# Designing a minibinder against an Ornithinimicrobium protein

The target is a PII-uridylyltransferase/glutamine-synthetase adenylyltransferase domain-containing protein from unclassified Ornithinimicrobium.

Target sequence, possibly a single domain: MREIRRLKARMESERLPRGADPRAHLKLGRGGLSDVEWVVQLLQLQHAHEHDGLRTTSTVEALDAAVGAGLLDQEDQVVLARAWETASQLRDAGVMWRGRPVDSVPSALRDAEGMSRVMGRPPGHGSELAEEWRRTARHARQVVDRLFYGDAPPAHGGRGPATTHRDRGLPGRAAGFSRAADGPPPSAARFPRPTRGPRSGGRDTGRGRS

Starting binder sequence: SLLEVLSHLFLEFMFAAQYGDEEAAEEVAEEIREIDKEKKGEVPEKDKKQVEVIMELLEMKIEARR

In silico complex, binder last:
């Protein structure tokens, strides 16, 4: 489990383009598509050998199957699925508005209004997209953090758990799927490190570290 | 362990594929297949079903992307 958390942290920092706002990035930001995929893929790695419904390539179907298997609360599934669907809708709106998916909720008012209108909203509501995404992603991130980092909910003085000095340092166990002792232990071998796993590339793992 | 290595590589494959890095995804998928072919007999019995699931999910995802 420590290795999966370390891998996820590396992906978040290394895959996020320089200058991108992690609160606005639809795919790689906090509560974005990648966060939802982490939950699904960990549940698949840990439980798909016991639950045929998890043997699917569809994120939404896997979330539903996890609820049906008792591996995920329905309230958590609703939050994760909403983030997945909202990010997908925003990226599709980007394709319809400018010919390619957006990576982040647009900050430029012309793009925000254009995408809002493509999504079927009345004129003048484009400026609301960013806050809607931030709220949706925040709720999804809270679920992801609880499932990856343990049972302690994020805490926040005077309001919901927007930030704590330990919102990422909670116990290193997610009860539903992050049990390294019971599940597949991760290898963090491939991200910007040009390695092919711990035993490839002709490396002398037994003694090469003098 | 082999299960740990394959699980990490599977996650790398899934995210490379999701991000659209087709060269990275293909390279990782080849590495997973190579390990499975070369070291399948070294997988402890307790892990064999999970390794089989990793391989099944990998091939399903590769097929779905065509």
């Amino acid at each position: 489990m420590r290795e999966i958390r370390r891998l996820k942290a590396r992906m978040e920092s290394e895959r996020l383009p320089r200058g991108a706002d992690p609160r606005a990035h639809l795919k790689l930001g906090r509560g974005g598509l990648s966060d939802v995929e982490w939950v699904v893929q960990l549940l698949q790695l840990q439980h798909a050998h016991e639950h045929d419904g998890l043997r699917t390539t569809s994120t939404v179907e896997a979330l539903d199957a996890a609820v049906g298997a008792g591996l995920l609360d329905q309230e958590d599934q609703v939050v994760l699925a909403r983030a997945w669907e909202t990010a997908s809708q925003l990226r599709d709106a980007g394709v319809m508005w400018r010919g390619r998916p957006v990576d982040s909720v647009p900050s430029a008012l012309r793009d925000a209004e254009g995408m809002s209108r493509v999504m079927g909203r009345p004129p003048g509501h484009g400026s609301e997209l960013a806050e809607e995404w931030r709220r949706t992603a925040r709720h999804a991130r809270q679920v992801v953090d609880r499932l990856f980092y343990g049972d302690a909910p994020p805490a926040h003085g005077g309001r919901g758990p927007a930030t704590t000095h330990r919102d990422r340092g909670l116990p290193g166990r997610a009860a539903g799927f992050s049990r390294a002792a019971d599940g597949p232990p991760p290898s963090a071998a491939r991200f910007p490190r040009p390695t092919r796993g711990p035993r490839s590339g002709g490396r002398d793992t037994g003694r090469g570290r003098s | 362990s082999l299960l740990e290595v394959l699980s990490h590589l599977f996650l790398e494959f899934m995210f490379a594929a999701q991000y659209g890095d087709e060269e990275a995804a293909e390279e990782v998928a080849e590495e997973i297949r190579e390990i499975d072919k070369e070291k399948k007999g070294e997988v402890p019995e307790k892990d064999k079903k999970q390794v089989e699931v990793i391989m099944e999910l990998l091939e399903m995802k590769i097929e779905a992307r065509r």

All structures and binding effects described here are computed, not measured.

## Helix 1 and its partners in helix 3

Q: What does Phe15Gln do in the binder's first helix?

A: Predicted affinity rises, and this design becomes the incumbent. Like phenylalanine, glutamine lies against target Met11 and Trp38, but its amide adds hydrogen bonds to target Ser34, Trp38 and Gln41. The site appears to reward a side chain that can both pack and satisfy polar neighbours.

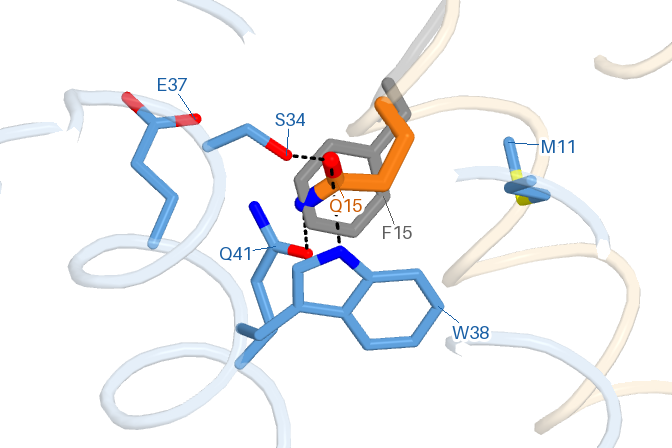
Phe15Gln, with the old side chain gray, the new one orange, and target residues including Ser34, Trp38 and Gln41 blue. Here and below, any dashes link polar atoms that lie close in one sampled model; the text counts only contacts that most of the models share.

Q: What follows from Gln15Arg, Tyr19Phe and Glu56Asp?

A: Predicted affinity is about level, so Gln15 stays. Arg15 keeps the hydrogen bond to target Gln41 and trades those to Ser34 and Trp38 for a salt bridge with Glu37. Phe19 still covers target Arg15 and Leu28, and Asp56 still pairs with target Arg55. Each substitution preserves much of its position's role.

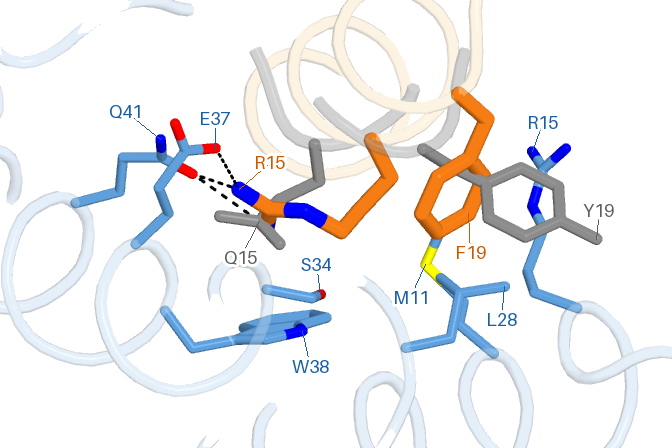
Gln15Arg and Tyr19Phe near target Arg15, Leu28, Glu37 and Gln41.

Q: How does the binder take Met14His in helix 1 with Gln50Tyr and Ile54Met in helix 3?

A: It is a far poorer predicted binder. His14 adds a backbone hydrogen bond to target Gln41, Tyr50 bonds to the backbone of target Leu45, and Met54 stays against that leucine. However, the binder shifts, separating its Lys49 from target His49 and its Leu57 from target Gln44. The new shapes may fit poorly, though no one substitution can be blamed.

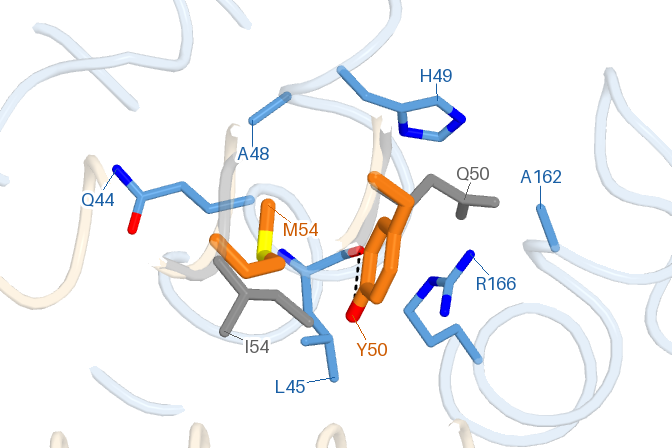
Gln50Tyr and Ile54Met near target Leu45 and His49, with the old binder laid onto the new pose.

Q: What about Ser7Val, Gln15Leu and Gln18Arg, all in helix 1?

A: The predicted loss is large. Val7 only grazes target Leu45, where serine sat snugly. Leu15 packs but cannot form glutamine's side-chain hydrogen bonds. Arg18 gains a salt bridge with target Glu37 and bonds to Ser34 and Gln41, without rescuing the design. Losing polarity at 15 is a plausible cause, consistent with the first round.

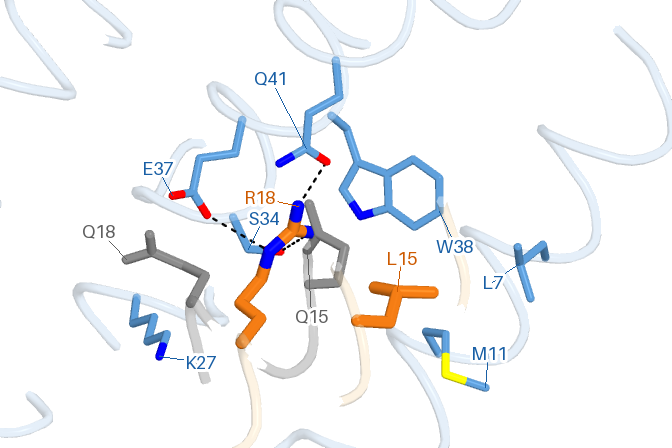
Gln18Arg and Gln15Leu beside target Ser34, Glu37, Trp38 and Gln41.

## The aromatic residues of helix 1

Q: What happens with Tyr19Asn alone?

A: Predicted affinity falls sharply. Tyrosine rests on target Arg15 and Leu28, whereas the short asparagine hardly reaches them. Phenylalanine kept those contacts earlier, so the broad ring probably matters more than the hydroxyl.

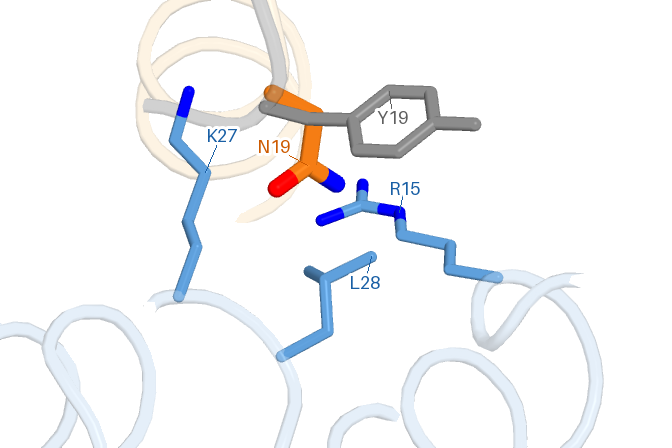
Tyr19Asn beside target Arg15, Lys27 and Leu28.

Q: And with Phe10Leu alone?

A: The variant is expected to be a much weaker binder. Both side chains touch target Leu45, but the pose moves and binder Leu57 leaves target Arg55. These contacts explain little of so large an effect. The ring may help support the binder's own helices.

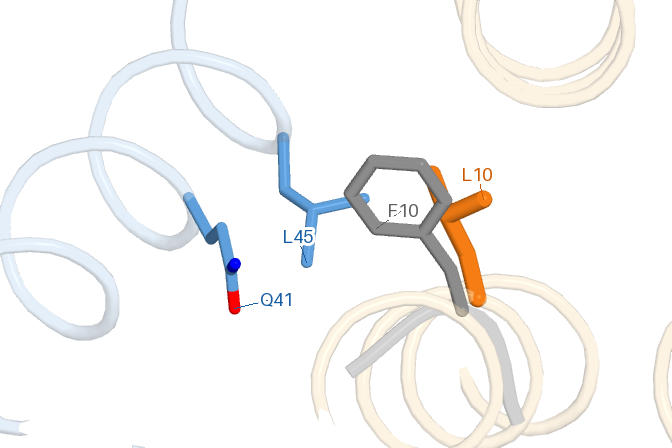
Phe10Leu near target Gln41 and Leu45.

## Across the binding face

Q: How do His8Ile and Gln18Asn in helix 1 fare with Val53Thr in helix 3?

A: They give a predicted gain, and all pass into the new incumbent. Ile8 lies against target Glu3 and Ile4, giving up histidine's contact with Leu7. Asn18 keeps the backbone hydrogen bond to target Lys27 and adds a hydrogen bond to Glu37. Thr53, similar in shape to valine, stays on target Ala48 and His49. The shorter amide at 18 may suit Glu37, but the credit belongs to the set.

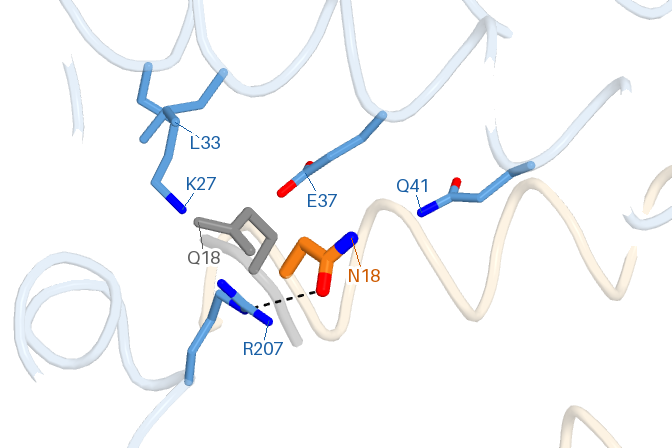
Gln18Asn near target Lys27, Glu37 and Gln41.

Q: What comes of Leu11Glu in helix 1, Asp21Gln in the following loop and Thr53Phe in helix 3?

A: The predicted loss is large, and no reliable pose emerges. In the incumbent, Leu11 nestles among target Ile4, Trp38, Gln41 and Leu45, a mostly greasy pocket where a charge would likely be costly. Gln21 also removes the charge that pairs with target Arg15, and Phe53 adds bulk where threonine meets target Ala48 and His49. Any of these could contribute.

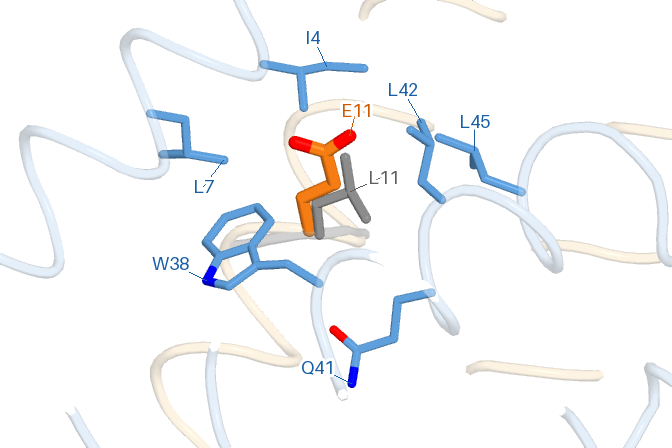
Leu11Glu among target Ile4, Trp38 and Leu45, with the variant laid onto the earlier design's pose.

Q: What is the effect of Met14Lys and Glu56Leu, with Arg66Tyr at the binder's tail?

A: The design is inferior by the score. Lys14 touches target Gln41 as methionine does, and neither residue at 66 holds a steady contact. Leu56 still meets target Arg55 but cannot form a salt bridge. That lost pairing is a likely cost, though the new charge at 14 may also matter.

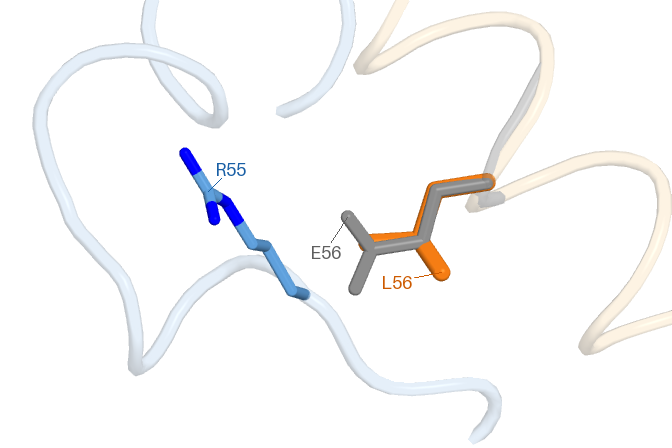
Glu56Leu beside target Arg55, with the old binder laid onto the new pose.

## Helix 1 along target Leu7 and Leu45

Q: How do Phe10Ile, Glu12Ser and Ala17Val compare with the incumbent?

A: Predicted affinity falls. Ile10 only brushes target Leu45, and phenylalanine's contact is also light in this incumbent. The short Ser12 keeps target Leu7 but loses Met11, while position 17 stays clear of the target. Reduced reach at 12 or removal of the ring at 10 could be responsible.

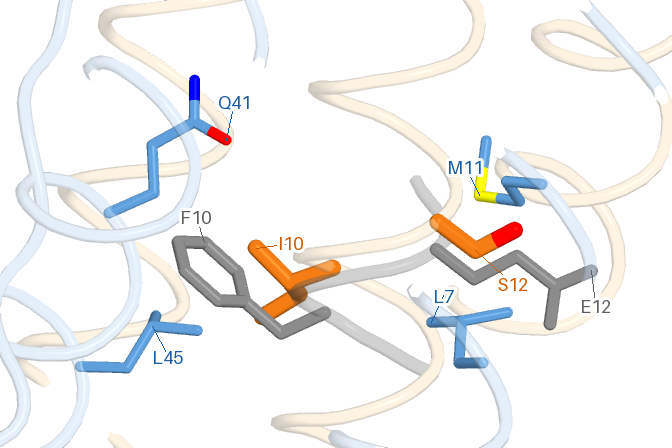
Glu12Ser and Phe10Ile near target Leu7, Met11 and Leu45.

Q: What does Phe10Tyr do by itself?

A: Predicted affinity is essentially unchanged, and Phe10 stays. Tyrosine settles against target Leu45, while the shifted binder gains contacts with target Leu7 and loses the bridge from its Asp21 to target Arg15. Set beside the leucine result, this suggests that position 10 prefers an aromatic ring.

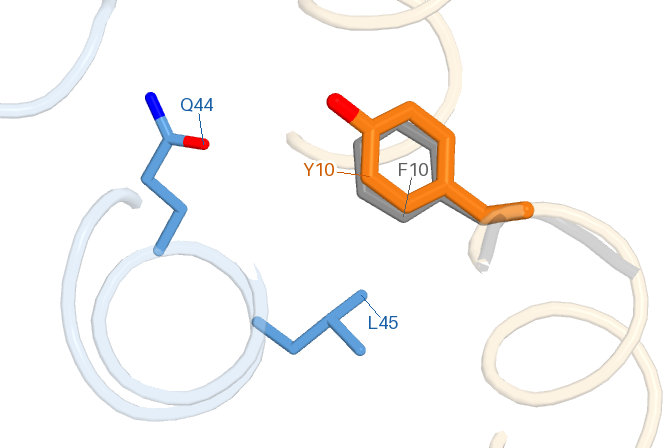
Phe10Tyr near target Gln44 and Leu45, with the old binder laid onto the new pose.

Q: What about Ser7Gln?

A: The result is a predicted tie, so Ser7 remains. Glutamine lies on target Leu45 as serine does, suggesting room for a longer polar side chain. Binder Asp21 again loses its salt bridge, while binder Leu11 gains target Leu7 and binder Leu57 gains target Gln44.

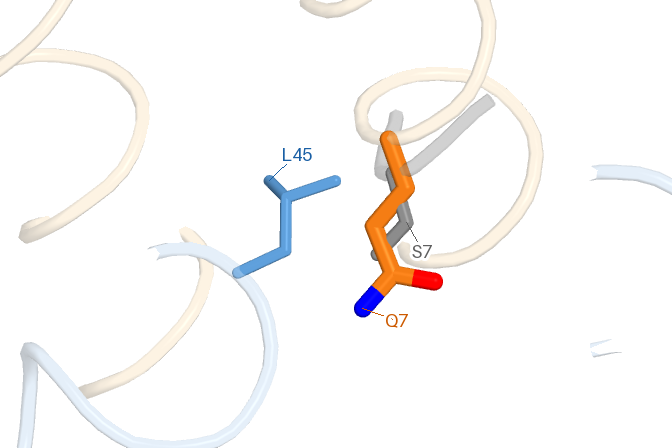
Ser7Gln beside target Leu45.

## The binder's periphery

Q: What does Arg66Met do at the tail?

A: It makes no appreciable predicted difference and is not kept. Neither side chain engages the target steadily, which probably explains the indifference.

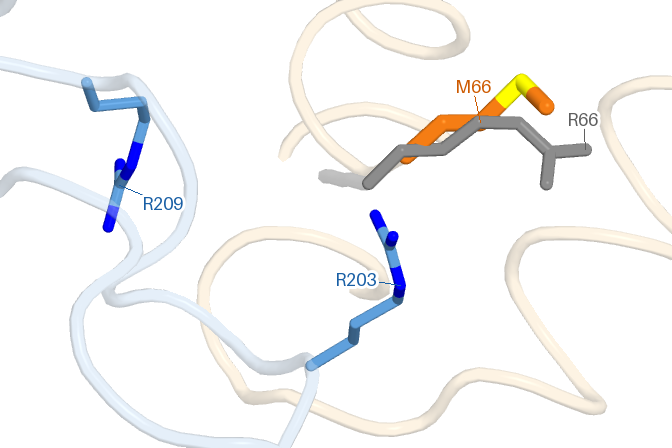
Arg66Met with target Arg203 and Arg209.

Q: And Glu22Ile in helix 2, together with Glu56Asp and Arg66Tyr?

A: Predicted affinity holds about steady, leaving the incumbent in place. Positions 22 and 66 have no lasting target contact, and Asp56 preserves the salt bridge with target Arg55. Either acid seems to serve there. Tyr66 is tolerated here, making it a less likely cause of the earlier loss with Lys14 and Leu56.

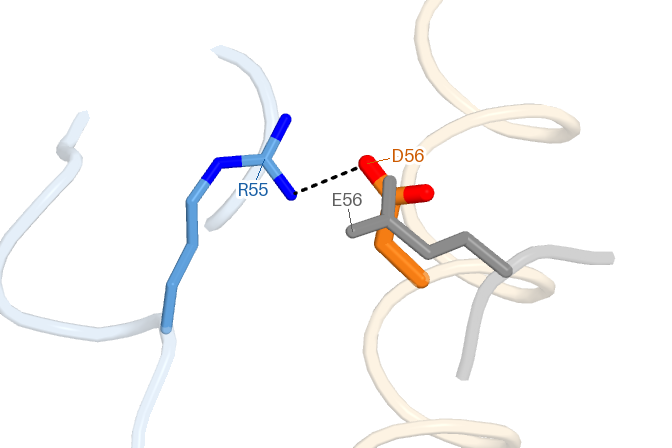
Glu56Asp beside target Arg55.

## The patches around target Trp38, Arg15 and Leu7

Q: How does the binder respond to Leu11Tyr?

A: It is expected to be a far weaker binder. Tyrosine keeps leucine's partners, adds target Leu7 and Leu42, and hydrogen-bonds to the Leu42 backbone. The pose shifts and binder Asp21 loses its bridge, but similar losses were tolerated before. The contacts alone do not explain the result, and the ring may be too bulky or polar for this pocket.

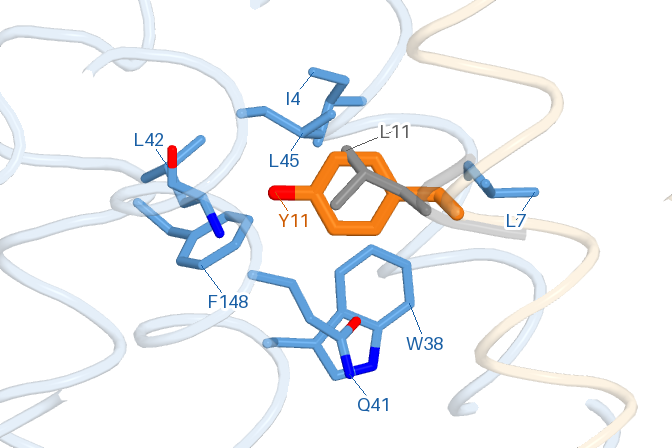
Leu11Tyr among target Ile4, Trp38, Leu42 and Leu45.

Q: What follows from Ile8Asn and Tyr19Glu, with Ala24Asp in helix 2?

A: Predicted affinity falls steeply. Asn8 only skims target Glu3 and Ile4, and Asp24 loses alanine's faint touch on target Arg15. Glu19 forms a salt bridge with that arginine but gives up tyrosine's hydrogen bond to its backbone and the packing on target Lys27 and Leu28. Binder Gln15 also loses its bond to target Gln41. As with Asn19, the missing ring is a likely contributor.

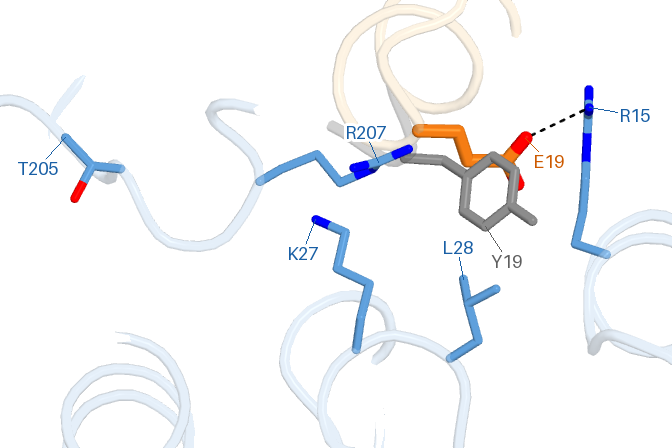
Tyr19Glu near target Arg15, Lys27 and Leu28.

Q: What do Phe10Tyr and Glu12Gln do alongside Leu57Val in helix 3?

A: They make a poorer predicted binder. Tyr10 hydrogen-bonds to target Gln44, Gln12 keeps target Leu7 but loses Met11, and the smaller Val57 still touches target Arg55. Since Tyr10 alone was neutral, suspicion falls on 12, 57 or the combination. Ser12 also lost Met11 in a design predicted to be weaker.

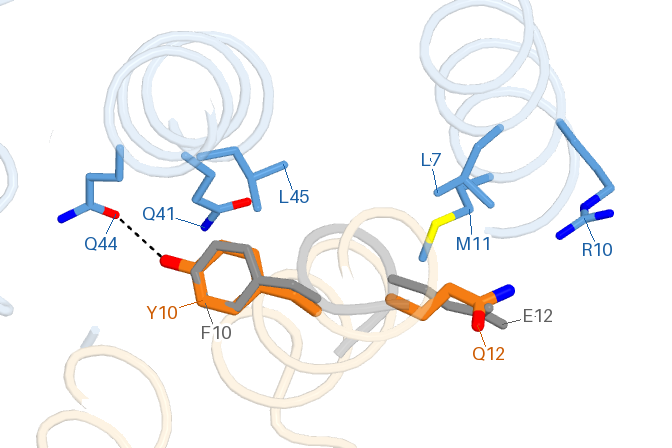
Glu12Gln and Phe10Tyr near target Leu7, Met11, Gln44 and Leu45.

## What the target wants

The best design carries Phe15Gln, His8Ile, Gln18Asn and Val53Thr. It is a far better predicted binder than the start, with a confidently modelled interface.

Final binder sequence: SLLEVLSILFLEFMQAANYGDEEAAEEVAEEIREIDKEKKGEVPEKDKKQVETIMELLEMKIEARR

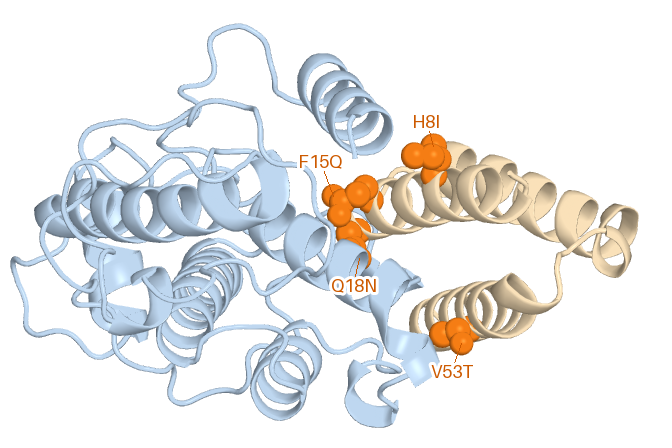
The final complex, with the target pale blue, the binder pale orange and side chains that differ from the start as orange spheres.

In helix 1, the predictions favor leucine at 11 in the pocket by target Trp38 and Leu45, and a hydrogen-bonding side chain at 15, best supported for glutamine, facing target Ser34, Trp38 and Gln41. They favor aromatic rings at 10 and at 19, the latter covering target Arg15 and Leu28. Ile8, Asn18 and Thr53 are supported as a group, and Glu12 appears worth keeping against target Leu7 and Met11.

In helix 3, the predictions favor an acid at 56 for target Arg55 and retaining the packing of Gln50, Ile54 and Leu57, although that evidence comes from combined substitutions. Positions 7 and 66 allow some variation.

The changes to avoid are removing the ring at 10 or 19, placing tyrosine or probably a charge at 11, and returning position 15 to a purely hydrophobic residue. An extra hydrogen bond or salt bridge does not ensure a predicted gain, especially when it comes at the expense of fit.